# Nanobody replacements against a DUF3301 protein

The target is a DUF3301 domain-containing protein from Gammaproteobacteria.

Target sequence: MWYWWNAKGAKELALNTTRRHCRKLELQLLDDSIALRGFWLKRDSRGRTRLWRSYNFEFSSTGDDRYQGQIVLLGLNVETIDLQTHRFES

Starting nanobody, numbered sequentially along the chain: QVKLQESGGGLVQPGESLTLSCAVSVRDFSSYDLGWYRQAPGKQREMVASILSGGGISYLDSVKGRFTVSRDNTKNTVKLQMNSLKPEDTAIYYCNADYWDGDDLYRYWGQGTQVTVSS

The two are predicted to dock like this:
């Protein structure tokens, strides 16, 4: 059980998922990066304790704005990806 | 041929529920990102809910806690459970399936199903 390896794998999964989600919504992921905001222990659907991780990121919808986003993992599974309400490009 | 067929739309009263369903005719359904978008008259199409191939669920802020997206990879369906419906939820709802081949994004859309929430 190498928790540091799971942290690297989790961040890579989170970043790649965030990139994909932003691209399909025509958003720019600013700085091509995410930052760990917090973690907890939570139970998955099978009742097993897993490390819950929250990462923040920033994105732009028009190139001149910044909005906040969050991606959440439970273990090495993506649970949610949330975007601050933003204007669609016009 | 990728084909998406929505069903379950209709006219309801505020506070009522609807379940939208979408059948997606593809060979490798589990590899697709799925979603529900909506478009009201005079407004841009907006993402309502998304469920990615590897997991990961996203909701529009105004529907969080009321709408639930799910997928069934054995039946090639994606569903949107819409609870506590409000008049502002009135729109045409479109099923979406997106495929990444590593470099390119291929987007597929259904024809839409009307959801009307009267006052």
């Amino acid at each position: 059980m190498w928790y540091w390896w799971n942290a690297k794998g989790a961040k890579e999964l989170a970043l790649n998922t965030t990139r994909r989600h932003c691209r399909k919504l025509e958003l720019q992921l600013l700085d091509d990066s995410i930052a760990l905001r917090g973690f907890w222990l939570k139970r998955d659907s099978r009742g097993r304790t897993r490390l819950w991780r929250s990462y923040n990121f920033e994105f732009s919808s028009t190139g001149d704005d910044r909005y906040q986003g969050q991606i959440v993992l439970l273990g090495l599974n993506v649970e949610t990806i949330d975007l601050q309400t933003h204007r669609f490009e016009s | 041929q990728v084909k998406l067929q929505e069903s379950g739309g209709g006219l309801v009263q505020p506070g009522e529920s609807l379940t939208l369903s979408c059948a997606v005719s593809v060979r490798d359904f589990s590899s697709y990102d799925l979603g529900w978008y909506r478009q009201a008259p005079g407004k841009q199409r907006e993402m309502v809910a998304s469920i990615l191939s590897g997991g990961g669920i996203s909701y529009l802020d105004s529907v969080k806690g009321r709408f639930t997206v799910s997928r069934d990879n054995t039946k090639n369906t994606v569903k949107l459970q819409m609870n506590s419906l409000k008049p502002e939820d009135t729109a045409i709802y479109y099923c979406n399936a997106d495929y990444w081949d590593g470099d390119d994004l291929y987007r597929y859309w259904g024809q839409g199903t009307q959801v009307t929430v009267s006052s």

All structures and binding outcomes here are a computer model's predictions, not measurements.

## CDR2 and CDR1

Problem: The starting nanobody is our reference, and its Gly55, in CDR2, only grazes target Val78. Which word fits the predicted binding of the p.Gly55Tyr variant: stronger or weaker?

Solution: Neither; it is about equal. Tyrosine brushes target Val78 and Glu79, apparently finding room but little to grip. The reference stays.

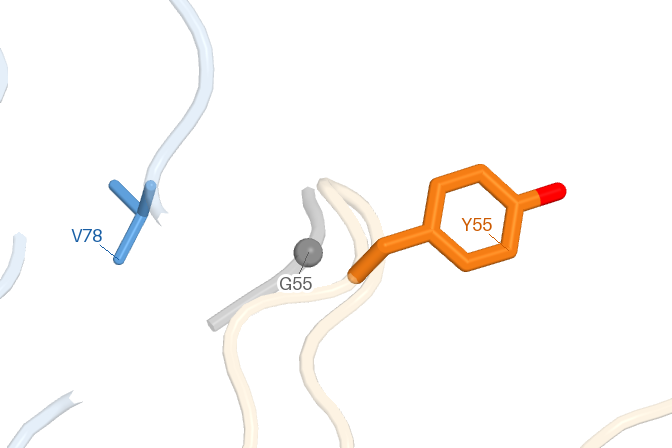
Replacement p.Gly55Tyr near target Val78, with the old side chain in gray, the new one in orange and target residues in blue. Throughout, dashed lines are the polar contacts of just the one model drawn; the text follows the consensus of the predictions, so the two can differ.

Problem: At that same lightly engaged glycine, does p.Gly55Lys compromise predicted binding relative to the reference?

Solution: Yes, severely. The model cannot place this variant reliably on the target. Since tyrosine fits, size alone seems an unlikely cause, and the contacts offer no explanation. We keep glycine.

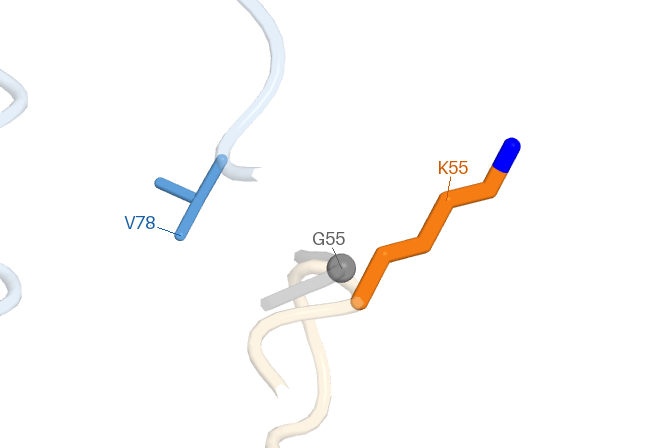
Replacement p.Gly55Lys near target Val78.

Problem: Binder Asp33, in CDR1, forms salt bridges with Arg20 and Lys24 on a target helix, while Tyr59, in CDR2, has no lasting contact. Is p.Asp33Asn/p.Tyr59Trp positive, negative or null for predicted affinity?

Solution: Strongly negative, most likely, and no dependable complex emerges. Removing an acid beside basic target residues is a plausible cause, but the bulkier tryptophan could also be responsible. Neither is kept.

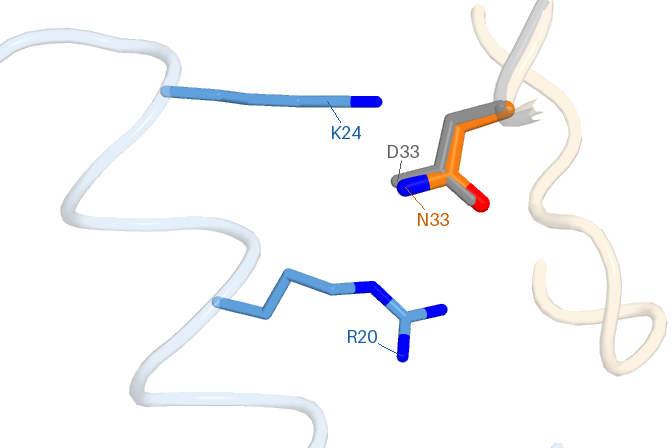
Replacement p.Asp33Asn, overlaid on the reference pose, with target Arg20 and Lys24.

Problem: Binder Ile57, in CDR2, hydrogen-bonds backbone to backbone with Glu79 and Ile81 of a target strand. Should we expect stronger or weaker binding from p.Ile57Asn?

Solution: Neither; the prediction hardly moves. Asparagine keeps the same bonds, which suggests that this pairing does not need a hydrophobic side chain. The reference is unchanged.

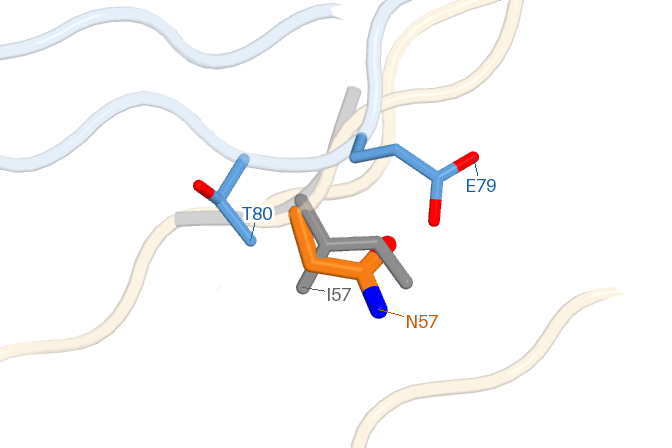
Replacement p.Ile57Asn beside target Glu79 and Thr80.

## The helix face and the flanking loops

Problem: Binder Ser50, in CDR2, hydrogen-bonds to target Lys24. Is p.Ser50Asp predicted to compromise binding?

Solution: No, it is a large improvement, and this variant becomes the reference. Asp50 forms a salt bridge with target Lys24 and rests against His21. Binder Asp98 now also pairs with Lys24, and the Gly102 backbone bonds to target Arg20, although Asp33 loses its bridge to that arginine. The gain probably comes from surrounding the lysine's positive charge with carboxylates.

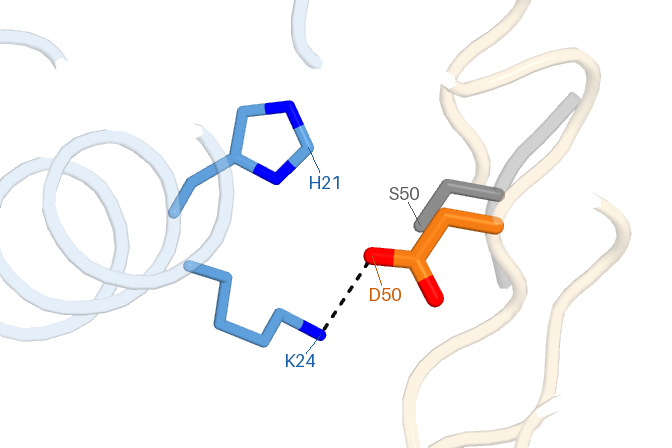
Replacement p.Ser50Asp with target His21 and Lys24.

Problem: Binder Gly55 skims target Val78, while Arg107, in CDR3, lies against target Lys24 and hydrogen-bonds to its backbone. How would you rate p.Gly55Leu/p.Arg107Gln for predicted affinity: positive, negative or null?

Solution: Very negative, most likely, with no trustworthy binding arrangement. Glutamine may be too short to do the arginine's job, but we cannot separate its effect from the leucine's. Both are dropped.

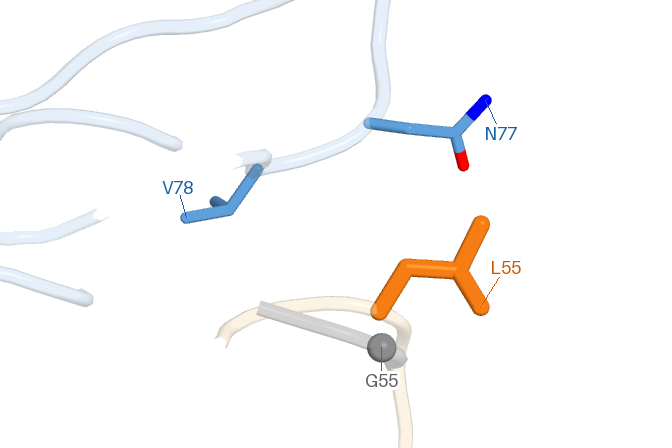
Replacement p.Gly55Leu, overlaid on the reference pose, near target Asn77 and Val78.

Problem: Binder Leu52, in CDR2, sits at the fringe of target Thr17, Lys24 and Ile81. Trp100, in CDR3, covers target Arg20, Arg23 and Lys24. Is the modelled binding of p.Leu52Met/p.Trp100Asn stronger or weaker?

Solution: Weaker, so the reference stands. Met52 settles against target Thr17 and Arg20, while Asn100 retains only Arg20. Binder Asp33 regains its bridge to Arg20, but the Asp98 bridge and Gly102 bond disappear. A broad indole ring suits long basic side chains, so its loss may matter, though neither replacement is tested alone.

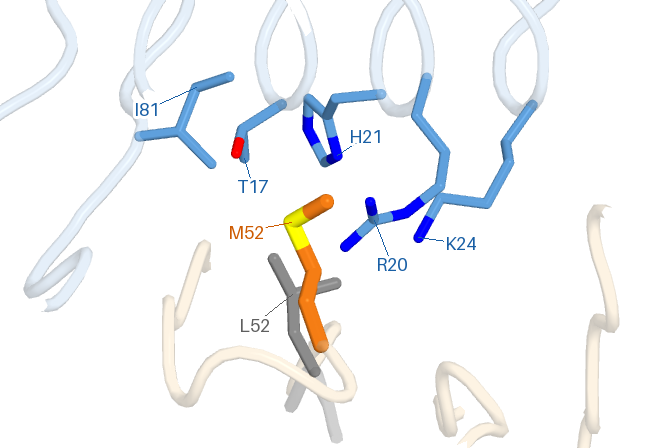
Replacement p.Leu52Met among target Thr17, Arg20, His21, Lys24 and Ile81.

Problem: The backbone of binder Gly56, in CDR2, hydrogen-bonds to that of target Val78. Does p.Gly56Arg compromise predicted binding?

Solution: Yes, badly, and the model settles on no convincing complex. Glycine can approach a strand closely and adopt backbone angles that other residues resist, so arginine may crowd or distort the pairing. Gly56 stays.

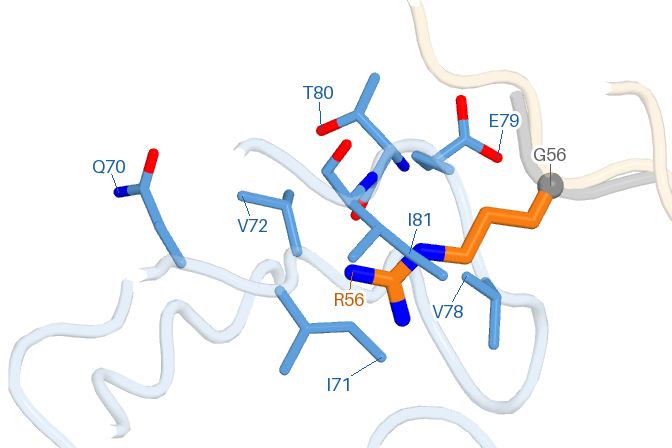
Replacement p.Gly56Arg, overlaid on the reference pose, near target Gln70 to Val72 and Val78 to Ile81.

Problem: Binder Asp103, in CDR3, uses its backbone to hydrogen-bond with target Arg23. Do you rate p.Asp103Gln positive, negative or null for computed affinity?

Solution: Negative, most likely, and it is not adopted. Gln103 makes only glancing contact with Arg23. Binder Gly102 also loses its bond to target Arg20, which pairs with Asp33 again. The longer side chain may shift the loop, pulling its backbone away from the helix.

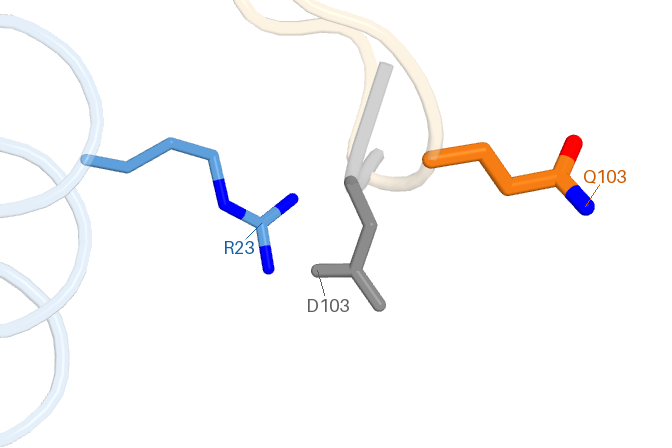
Replacement p.Asp103Gln beside target Arg23.

## Strand pairing and the neighbors of target Lys24

Problem: Binder Ile57 pairs with the backbone of target Glu79 and Ile81, and Asp98, in CDR3, nestles against target Lys24 in a salt bridge. Which way does p.Ile57Pro/p.Asp98Glu move predicted binding, stronger or weaker?

Solution: Much weaker, with no credible placement on the target. Proline lacks the backbone NH used in strand pairing, and glutamate's extra length could misplace the charge. Either might be responsible, and neither is kept.

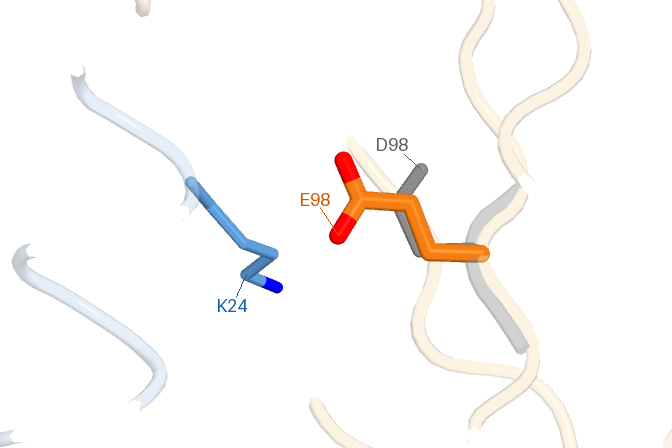
Replacement p.Asp98Glu, overlaid on the reference pose, with target Lys24.

Problem: Binder Asp33 forms a salt bridge with target Lys24, and Arg107 leans on that lysine and bonds to its backbone. Would you expect p.Asp33Glu/p.Arg107Ser to compromise binding?

Solution: Yes, the predicted loss is large, and the complex becomes uncertain. Glutamate preserves the charge but changes its reach, while serine is far shorter than arginine. The fit around the lysine could suffer from either, and we retain the reference.

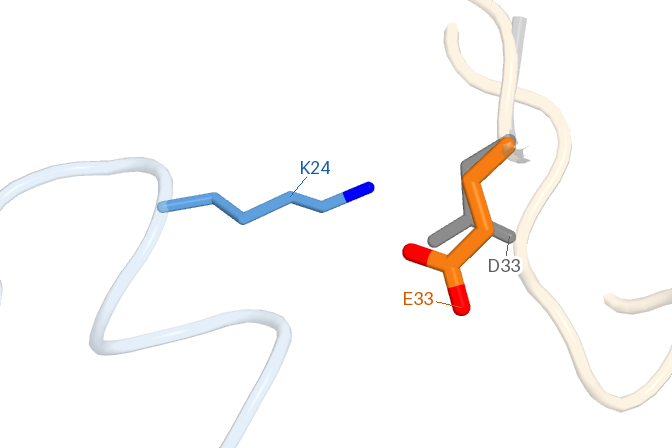
Replacement p.Asp33Glu, overlaid on the reference pose, with target Lys24.

Problem: In CDR2, Gly55 lightly touches target Val78, and Ser58 sits against target Ile81 and hydrogen-bonds to its backbone. Is p.Gly55Leu/p.Ser58Gly positive, negative or null for modelled affinity?

Solution: Sharply negative, most likely; no reliable arrangement is found. Glycine at 58 removes a side chain from the interface and may loosen the strand, but the leucine's share is unknown. Both are set aside.

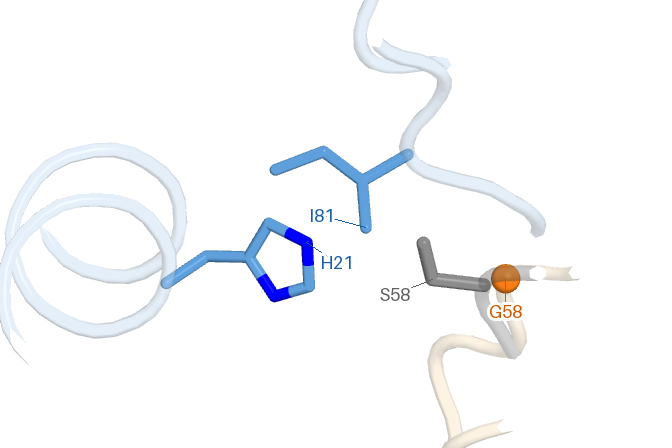
Replacement p.Ser58Gly with target His21 and Ile81.

Problem: Consider again binder Gly55, at the edge of target Val78, and Arg107, against target Lys24 and its backbone. Is p.Gly55Glu/p.Arg107Lys predicted to bind more strongly or more weakly?

Solution: Far more weakly, without a well-defined complex. Lysine keeps the positive charge but lacks arginine's flat, hydrogen-bonding guanidinium group. That may matter, although the glutamate could equally be the cause. The reference holds.

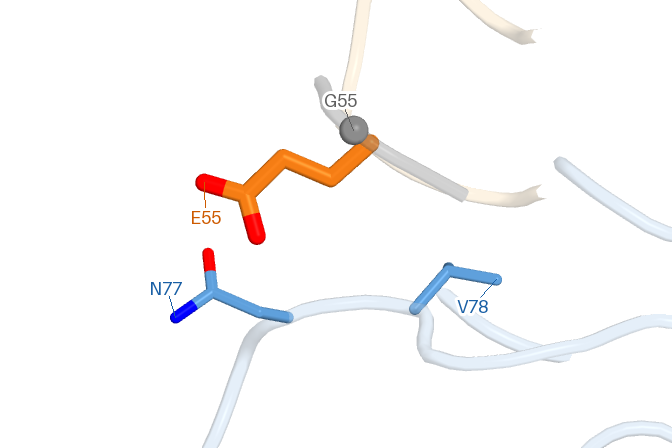
Replacement p.Gly55Glu near target Asn77 and Val78.

Problem: Binder Ile57 meets target Glu79 and Ile81 through its backbone. Does p.Ile57Thr compromise predicted binding?

Solution: No, it improves it, and this variant becomes the reference. The backbone bonds are the same, so the contacts do not explain the gain. Perhaps threonine suits this spot by combining strand-favoring branching, which asparagine lacks, with polarity, which isoleucine lacks.

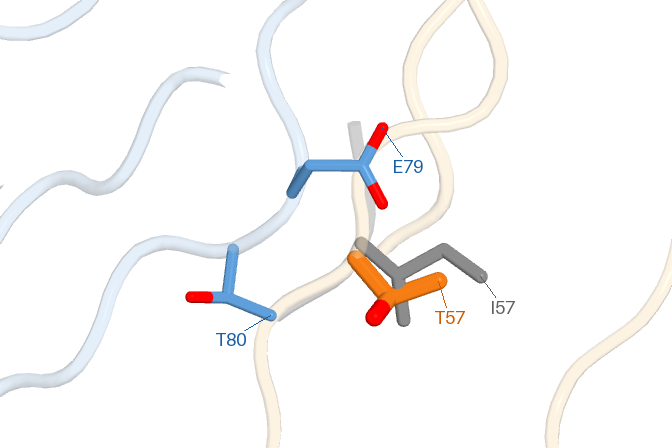
Replacement p.Ile57Thr beside target Glu79 and Thr80.

Problem: Binder Arg107 still lies along target Lys24 and bonds to its backbone. How does p.Arg107Asn rate for predicted affinity: positive, negative or null?

Solution: Strongly negative, most likely, and the model cannot position the variant with confidence. This time the replacement stands alone, so we can trace the loss to position 107. Arginine's reach and guanidinium group are probably both useful, consistent with the variants carrying glutamine, serine or lysine there. Arg107 stays.

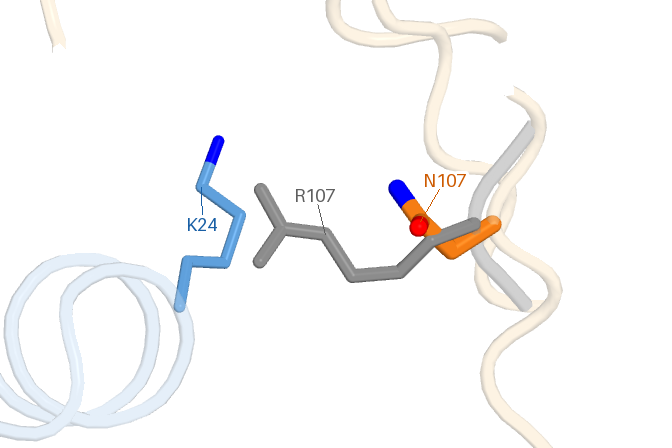
Replacement p.Arg107Asn, overlaid on the reference pose, with target Lys24.

## Between helix and strand, and the CDR3 tip

Problem: Binder Ser58 hydrogen-bonds to target His21 and the backbone of Ile81, and also rests on Ile81. Asp101, in CDR3, has no consistent partner. Is the computed binding of p.Ser58Tyr/p.Asp101Glu stronger or weaker?

Solution: Stronger, and both replacements enter the reference. Tyr58 trades serine's hydrogen bonds for packing against target His21, Ile81 and Leu83, while Glu101 remains unengaged. Binder Asp33 and Met47 close in on target Lys24, and Met47 also reaches His21. Packing is lost between binder Tyr37 and target Leu25, Asp50 and target His21, and Leu105 and target Lys24. A ring spanning helix and strand plausibly explains the gain, but a contribution from Glu101 cannot be excluded.

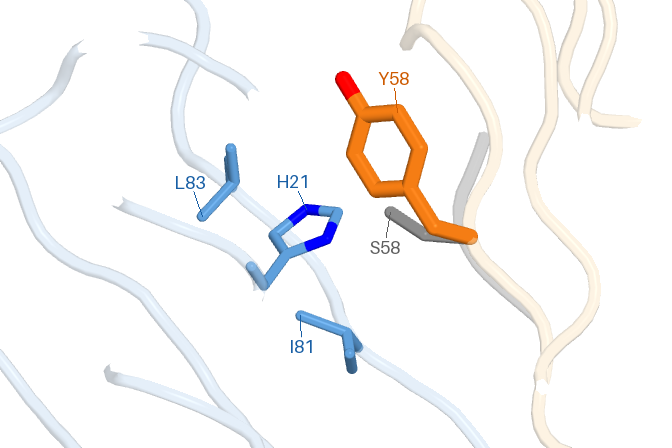
Replacement p.Ser58Tyr with target His21, Ile81 and Leu83.

Problem: Binder Asp103 holds target Arg23 through a backbone hydrogen bond. Is p.Asp103Gly expected to compromise binding?

Solution: No, it roughly matches the reference, which we keep. Glycine preserves the bond, so the negative charge seems dispensable here. The earlier loss with glutamine therefore more likely reflects loop shape than charge.

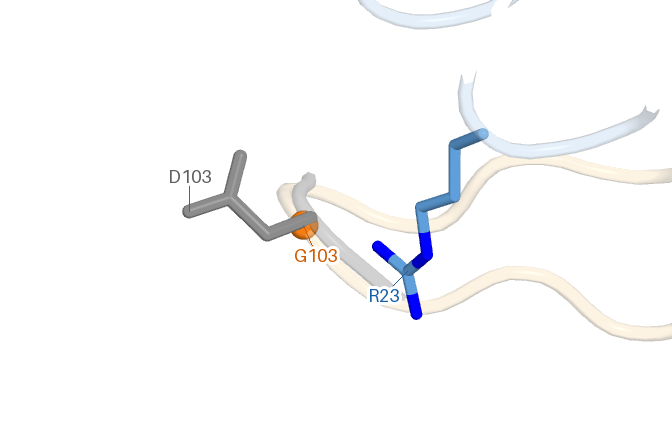
Replacement p.Asp103Gly beside target Arg23.

Problem: Binder Tyr58 lies across target His21, Ile81 and Leu83. Would you call p.Tyr58His positive, negative or null for predicted affinity?

Solution: Markedly negative, most likely, so tyrosine stays. Histidine touches the same residues and even adds a hydrogen bond to the Ile81 backbone, but binder Asp33 and Met47 stop packing against target Lys24. The smaller, more polar ring may fill this partly hydrophobic patch less well, although the contacts only partly account for so large a drop.

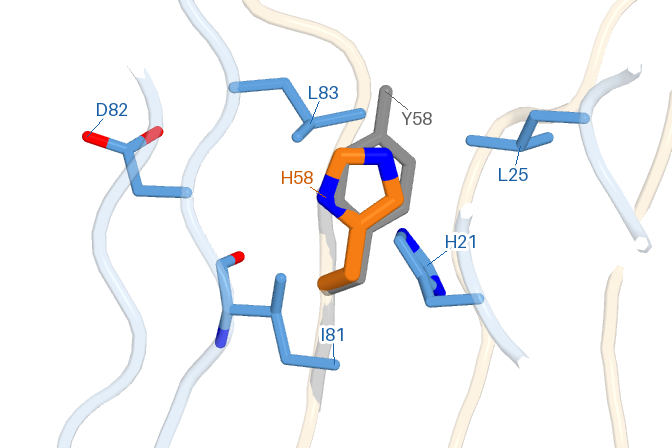
Replacement p.Tyr58His among target His21, Leu25, Ile81, Asp82 and Leu83.

## What the predictions favor

The best design carries p.Ser50Asp/p.Ile57Thr/p.Ser58Tyr/p.Asp101Glu. It is predicted to bind far better than the starting nanobody, and its interface is modelled with confidence.

Final sequence: QVKLQESGGGLVQPGESLTLSCAVSVRDFSSYDLGWYRQAPGKQREMVADILSGGGTYYLDSVKGRFTVSRDNTKNTVKLQMNSLKPEDTAIYYCNADYWEGDDLYRYWGQGTQVTVSS

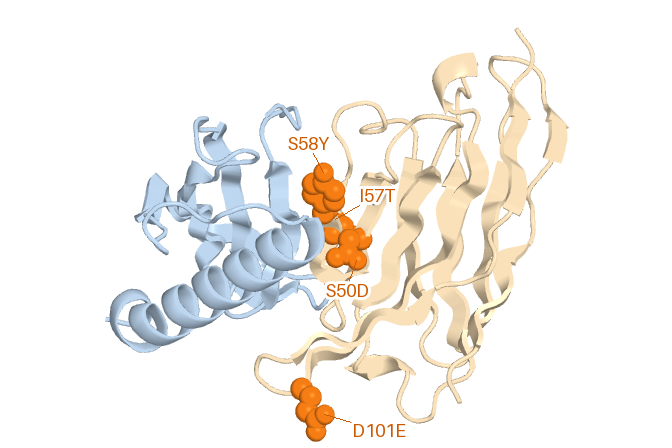
The final complex, with the target in pale blue, the binder in pale orange and the side chains that differ from the start as orange spheres.

On the target's helix, the predictions favor acids around Lys24, supplied by binder Asp33, Asp50 and Asp98, with the clearest evidence for Asp50. They also favor arginine at binder position 107, bonded to that lysine's backbone. Binder Trp100 offers a broad aromatic face to target Arg20, Arg23 and Lys24, while Gly102 and Asp103 hold the arginines through the backbone. At 103, aspartate or glycine serves better than glutamine.

Along the target's strand, the predictions favor backbone pairing with Val78, Glu79 and Ile81, using glycine at binder position 56 and preferably threonine at 57. Tyrosine at 58 suits the patch formed by target His21, Ile81 and Leu83. Framework residues complete the interface, though their importance is untested: Met47 lies against the helix, Asp61 bonds to target Thr85, and Lys64 pairs with target Asp82.

The single replacements to avoid in the binder are lysine at 55, arginine at 56, histidine at 58, glutamine at 103 and asparagine at 107. Proline at 57 and changes to Asp33, Asp98 or Trp100 also look risky, though their predicted losses come only from paired replacements.